# Shaping a minibinder for a Nostocaceae DUF1257 protein

The target is a DUF1257 domain-containing protein from the Nostocaceae, a family of cyanobacteria. Its binding site consists of an exposed β-strand edge and the helical surface beside it.

Target sequence: MSHFSTVKTKLANRECLVQALQDLKLNPQVYETAQSLKGYYGSSQGQSAEIIVSGRTIKARADIGFKWNQSSGVYEVIHDSYETVPKLGKDFFSNKLMLAYGQRMVRAKAAELQEQFGECAIAEETNGTVQTLRLTFAGHQEVQQYVRR

The starting design is a 92-residue minibinder that pairs its second strand with that edge and lays its first helix against the helical surface.

Starting sequence: MSEKAKELLKLFLKGYNIGAYIAVFAKEEGGKITLDVEFLITSDEEELNEEELAMKRHSDGEISFKEYLKVKKAEDEFTEEDLEFIDELRKQ

A model of the two together, with the target as the first chain:
Amino acid sequence: MSHFSTVKTKLANRECLVQALQDLKLNPQVYETAQSLKGYYGSSQGQSAEIIVSGRTIKARADIGFKWNQSSGVYEVIHDSYETVPKLGKDFFSNKLMLAYGQRMVRAKAAELQEQFGECAIAEETNGTVQTLRLTFAGHQEVQQYVRR
Amino acid sequence: MSEKAKELLKLFLKGYNIGAYIAVFAKEEGGKITLDVEFLITSDEEELNEEELAMKRHSDGEISFKEYLKVKKAEDEFTEEDLEFIDELRKQ
């Protein structure tokens, strides 16, 4: 039986989630208010989300929704696993998406810290099952021209 | 670990919750501070070696950073003060 189910996540940052989905070529649609999801038989089954990946993008007959849960402060994934697992894999939301999201979070945090620690150069390296982002901060050089009288 | 590197690490980890498996290593070389942010590509424990499994367990909160370092055989690279600092950051 094909139906939507909800998966809990740790996806708290909307902008990084959208960027991660874009990096994965999933073309997310972003709304201020939740929009109905299209299920396998066309029915929303009462499900809606603020961030929607159309099923057509992954050649599936059901949408993927990311719905904000105010009490937990994270997005929850609403999907039909009978449609998504064959197309994206069983661990897509817990692994591939979370990796892309984590990389965007790291880059956002690095940019935020450049004001205090200087320009950050980012290098990426993969070694087996470990991916490393190496953040190198140049240091905020204090100009000795500042003299307080 | 220098006080400047500690401050950078503290600010990097502040409010940071990516839900991905992550370990962060800070070092200072030639006046520059480097953070190595490590992610696991898979969460399938059968595909992880001992070090990678410890990394996952640390990220999940099941073991301390010190316990992870023991598996990694890198404990000597950190002082007890550094380890206490890192463990305190995780409680926030």

All structures and binding outcomes described here come from computation, not from measurement. Each variant makes one substitution in the parent sequence, meaning the best design so far, and is compared with it.

## The paired strand and the first helix

What does lysine do in place of the binder's Leu40, a second-strand residue that only grazes target Asn95, Leu99, Thr129 and Val130?

Result: The substitution is predicted to weaken binding, so leucine stays. Lys40 forms a hydrogen bond to target Thr129, and binder Met55 comes to rest against target Val130. These gains may not make up for putting a charge near nonpolar side chains and losing leucine's shape.

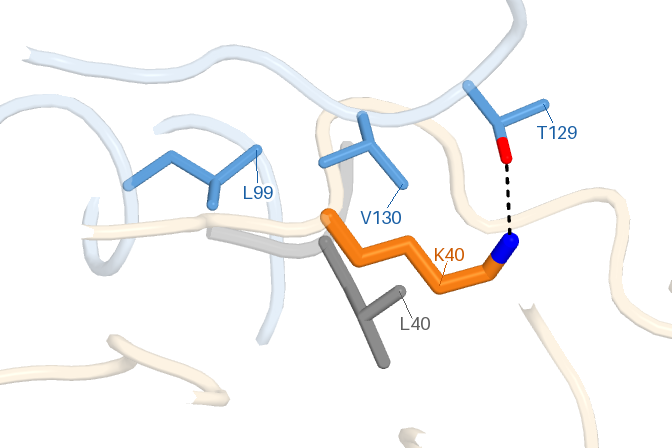
Lysine (orange) in place of binder Leu40 (gray), with target Leu99, Thr129 and Val130 in blue. Here and below, any dashes link polar atoms that lie close in one sampled model; a bond that most other predictions lack is treated as absent in the text.

In the binder's first helix, Phe12 nestles against target Val106, Lys109, Leu113 and Leu135. How does tryptophan fare in its place?

Result: This variant is predicted to be neutral and is not carried forward. Trp12 keeps those partners and adds target Ala110. Elsewhere, binder Ile33 reaches target Phe117, while binder Leu8 loses target Leu113. The larger ring seems to fit by trading some packing for other packing.

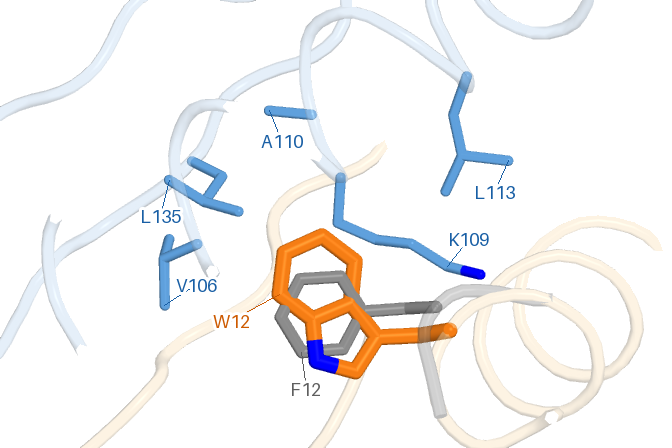
Tryptophan in place of binder Phe12, with target Val106, Lys109, Ala110, Leu113 and Leu135.

What about valine in place of binder Leu35, a second-strand residue that meets target Leu135 through both backbone hydrogen bonding and packing?

Result: Valine is predicted to be tolerated, and the parent sequence is unchanged. Both interactions with Leu135 persist, which suggests that a smaller hydrophobic side chain suffices. Other contacts shift in both directions: target Val130, for example, gains binder Met55 and loses binder Glu38.

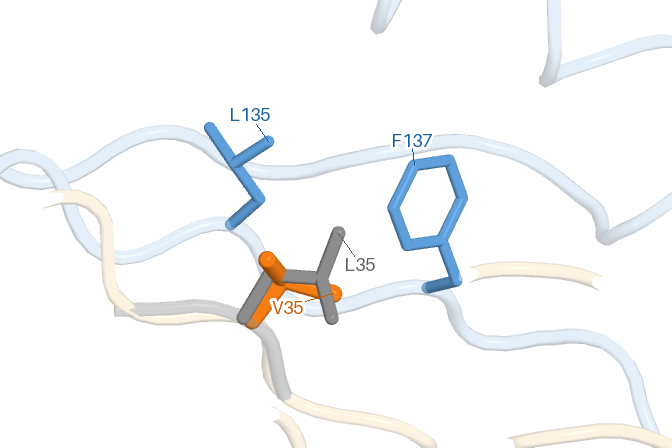
Valine in place of binder Leu35, beside target Leu135 and Phe137.

Binder Leu11, in the first helix, leans on target Leu113 and Phe117 while its backbone hydrogen-bonds to target Lys109. What follows from glutamate in its place?

Result: Affinity is expected to stay about the same, and Leu11 is retained. Glu11 loses Leu113 but keeps Phe117 and the backbone bond. The position probably lies at the rim of the hydrophobic patch, where a charged tip can reach water.

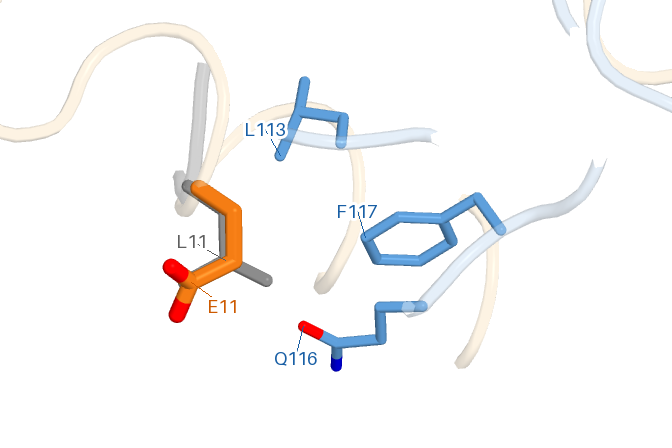
Glutamate in place of binder Leu11, with target Leu113, Gln116 and Phe117.

What is the effect of threonine in place of binder Ile33, whose backbone pairs the second strand with target Phe137?

Result: The change is predicted to be neutral, so isoleucine remains. Thr33 makes the same backbone pairing. Both residues are β-branched and suit a strand, which may matter more here than their polarity.

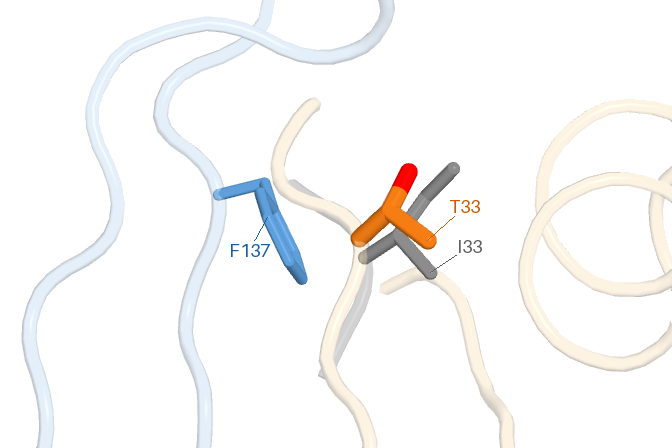
Threonine in place of binder Ile33, next to target Phe137.

## Loops around and away from the site

Binder Phe78 sits in a loop and has no lasting contact with the target. What happens with tyrosine in its place?

Result: The substitution is predicted to be beneficial, and this variant becomes the parent sequence. Tyr78 has no lasting target contact either, so the interface does not explain the gain. The added hydroxyl might suit a partly exposed position or steady the binder's own fold.

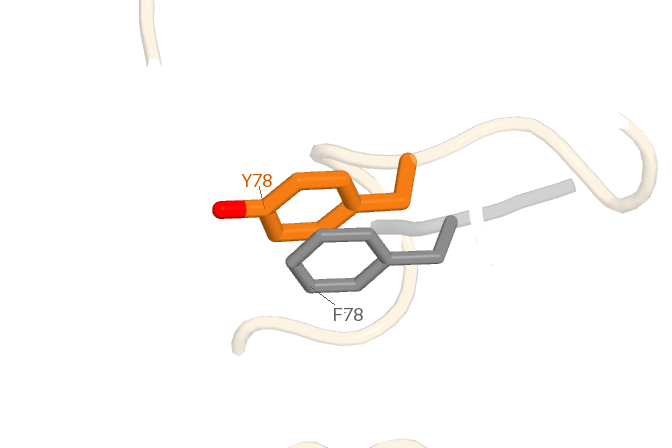
Tyrosine in place of binder Phe78, with no target residue near enough to be drawn.

How does the binder respond to serine in place of its Gly31, a loop residue that brushes target Ala138 and Gly139?

Result: Little change in affinity is expected, and glycine stays. Ser31 makes only glancing contact with target Phe137 and Ala138, probably too little for the added side chain to matter.

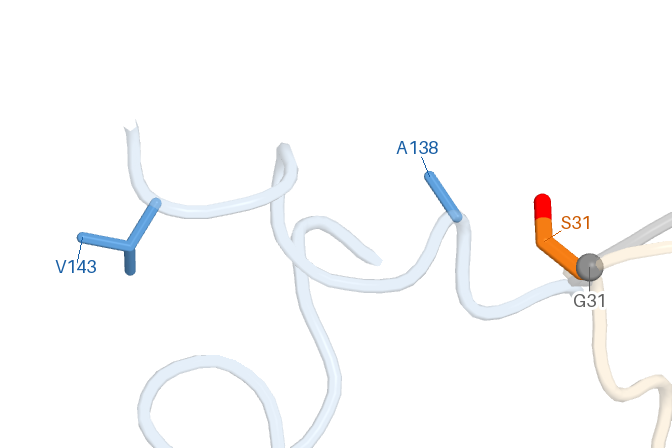
Serine in place of binder Gly31, with target Ala138 and Val143.

Just past the second strand, binder Ile41 rests against target Thr129 and pairs with its backbone. What does valine do in its place?

Result: Valine is predicted to be tolerated but is not adopted. Val41 keeps both interactions and also touches target Leu99 and Gln131, while binder Tyr16 gains a hydrogen bond to the backbone of target Met105. The preserved backbone pairing may count for more than these additions.

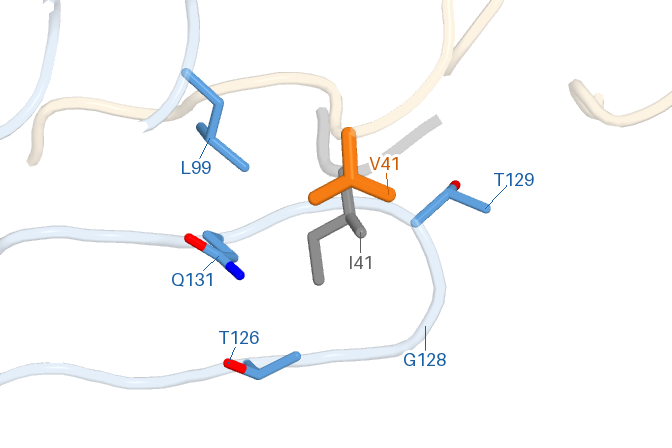
Valine in place of binder Ile41, with target Leu99, Thr126, Gly128, Thr129 and Gln131.

## The binder's strands

What comes of threonine in place of binder Glu38, which lies on the second strand against target Val130 and Thr132?

Result: The variant is predicted to be neutral, leaving the parent sequence as it is. Thr38 still touches Val130 and now hydrogen-bonds to Thr132, and binder Ile41 also reaches Val130. The new bond may bring little because it replaces bonds to water.

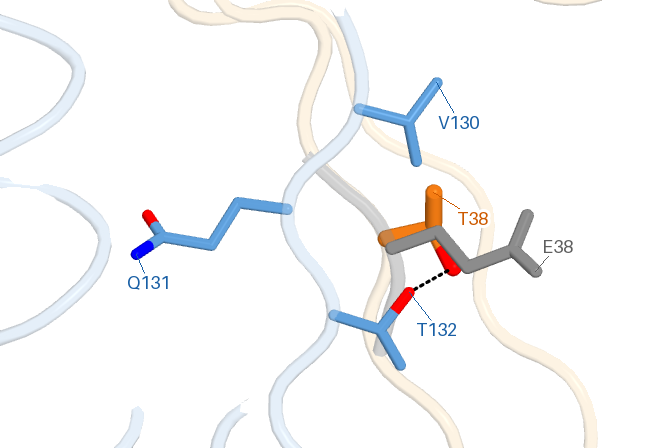
Threonine in place of binder Glu38, alongside target Val130, Gln131 and Thr132.

Ala26, on the binder's first strand, makes no consistent contact with the target. How does isoleucine fare in its place?

Result: Isoleucine is expected to enhance affinity, and it joins Tyr78 in the parent sequence. Ile26 also lacks a consistent target contact, so any explanation is indirect. A larger, strand-favoring side chain could fill space within the binder and support the strand that meets the target.

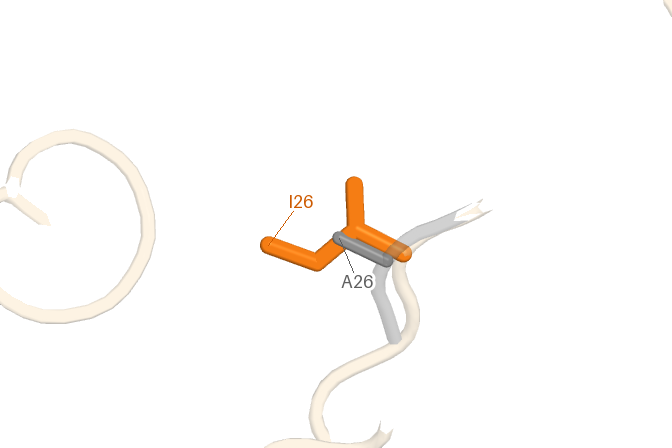
Isoleucine in place of binder Ala26, with no target residue close enough to appear.

## The helix face and the end of the paired strand

What about methionine in place of binder Leu8, which extends from the first helix toward target Leu113, Phe117 and Phe137, touching each?

Result: The substitution is predicted to be neutral, and leucine is kept. Met8 holds on to the phenylalanines but loses Leu113. A flexible nonpolar chain apparently covers this patch about as well.

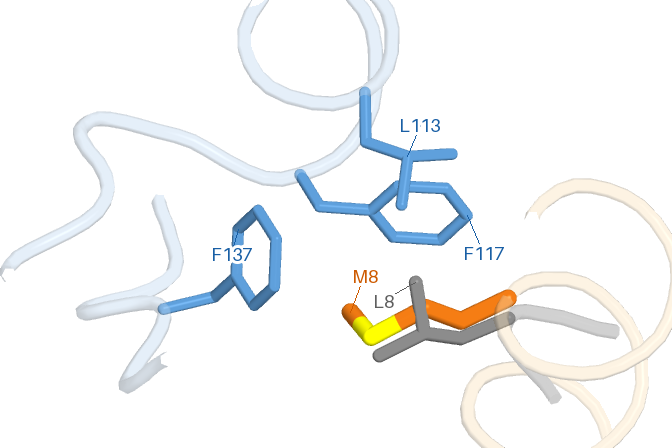
Methionine in place of binder Leu8, with target Leu113, Phe117 and Phe137.

In the current parent sequence, binder Leu40 lightly touches target Leu99, Thr129 and Val130 from the end of the second strand. What does valine do in its place?

Result: Valine is predicted to be deleterious and is set aside. Val40 skims target Asn95, Leu99 and Thr129, and binder Asp44 now lies near target Asp91, where the like charges may repel. Since lysine also fares worse, leucine's size and shape may help position the following loop, though its faint target contacts cannot establish this.

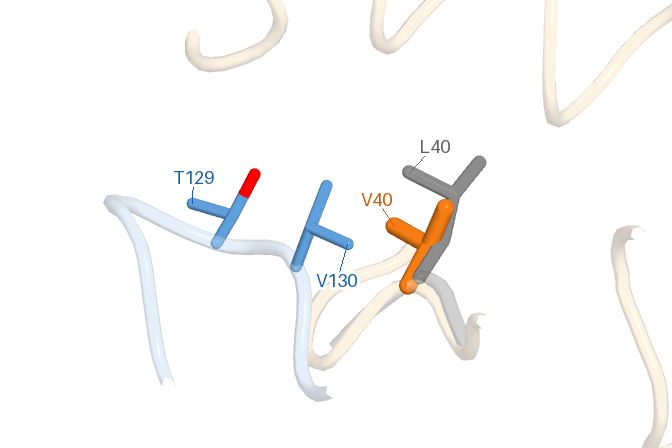
Valine in place of binder Leu40, near target Thr129 and Val130.

What is the effect of glutamine in place of binder Leu11, the helix residue that contacts target Leu113 and Phe117 and bonds through its backbone to target Lys109?

Result: Glutamine is predicted to be tolerated, with no gain to carry forward. Gln11 preserves all of these contacts. Together with the glutamate variant, this suggests that the nonpolar stem of a long polar side chain is enough here.

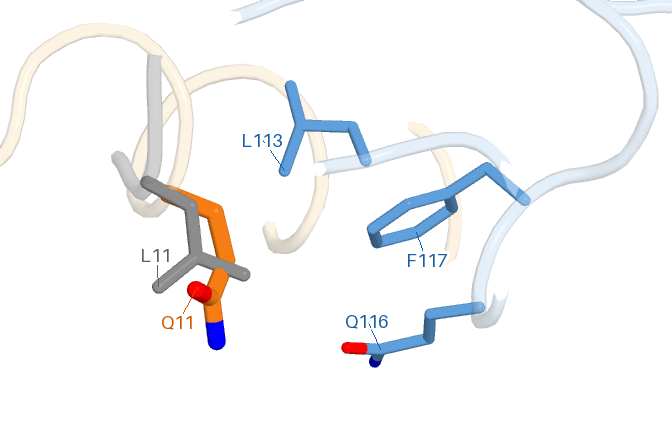
Glutamine in place of binder Leu11, with target Leu113, Gln116 and Phe117.

## Loops facing the target

Binder loop residue Ile41 now lies against target Leu99 and Thr129 and still pairs with the Thr129 backbone. What happens with threonine in its place?

Result: Predicted binding is essentially unchanged, so isoleucine stays. Thr41 keeps these contacts and adds a hydrogen bond to the Thr129 backbone. Isoleucine, valine and threonine all perform similarly, perhaps because they share a β-branched shape and the same backbone pairing.

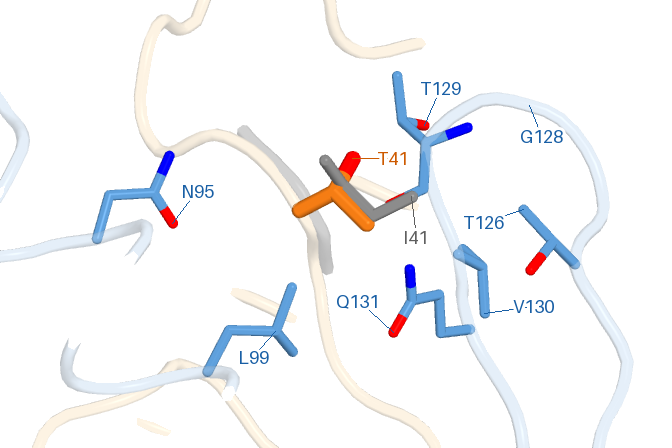
Threonine in place of binder Ile41, among target residues including Asn95, Leu99, Thr129 and Gln131.

How does leucine fare in place of binder Tyr16, which sits in the loop after the first helix and touches target Val106 in the parent sequence?

Result: Leucine is predicted to strengthen binding and is carried forward. Leu16 settles against target Met105, and the backbone of binder Ile41 gains a hydrogen bond to target Asn95. A compact aliphatic side chain may fit this nonpolar stretch of helix better than a bulky ring with a hydroxyl.

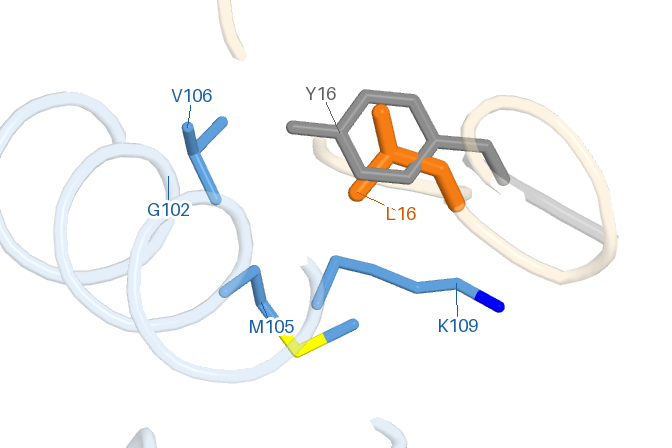
Leucine in place of binder Tyr16, with target Gly102, Met105, Val106 and Lys109.

## The whole interface

The best design overall has tyrosine in place of Phe78, isoleucine in place of Ala26 and leucine in place of Tyr16. Together they are predicted to be highly advantageous relative to the starting design, and the interface is modelled with confidence.

Final sequence: MSEKAKELLKLFLKGLNIGAYIAVFIKEEGGKITLDVEFLITSDEEELNEEELAMKRHSDGEISFKEYLKVKKAEDEYTEEDLEFIDELRKQ

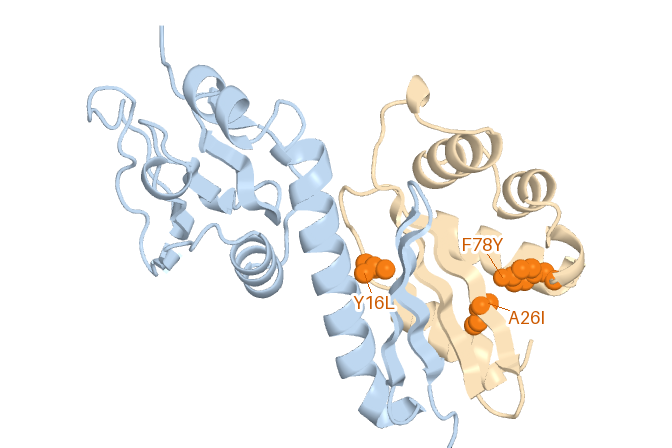
The final complex, with the target in pale blue, the binder in pale orange and the substituted side chains Leu16, Ile26 and Tyr78 as orange spheres.

The predictions favor a binder that extends the target's sheet. The backbones of binder Ile33, Leu35, Val37, Phe39 and Ile41 pair with target Phe137, Leu135, Leu133, Gln131 and Thr129, respectively, and binder Asp36 forms a salt bridge with target Arg134. Smaller β-branched side chains are tolerated at binder positions 33, 35, 38 and 41.

They also favor nonpolar cover for the target's helical surface. Binder Phe12 and Phe39 supply aromatic rings around target Val106, although Phe39 is never varied. On the binder, position 12 accepts tryptophan, position 8 takes leucine or methionine, position 11 tolerates long polar side chains, and position 16 does better with leucine than with tyrosine. Away from the interface, Ile26 and Tyr78 are preferred, possibly because they support the fold.

The substitutions to avoid are lysine and valine in place of binder Leu40, both expected to reduce affinity. An extra side-chain hydrogen bond is also a poor reason on its own to choose a residue, since those made at binder positions 38, 40 and 41 come with no predicted gain.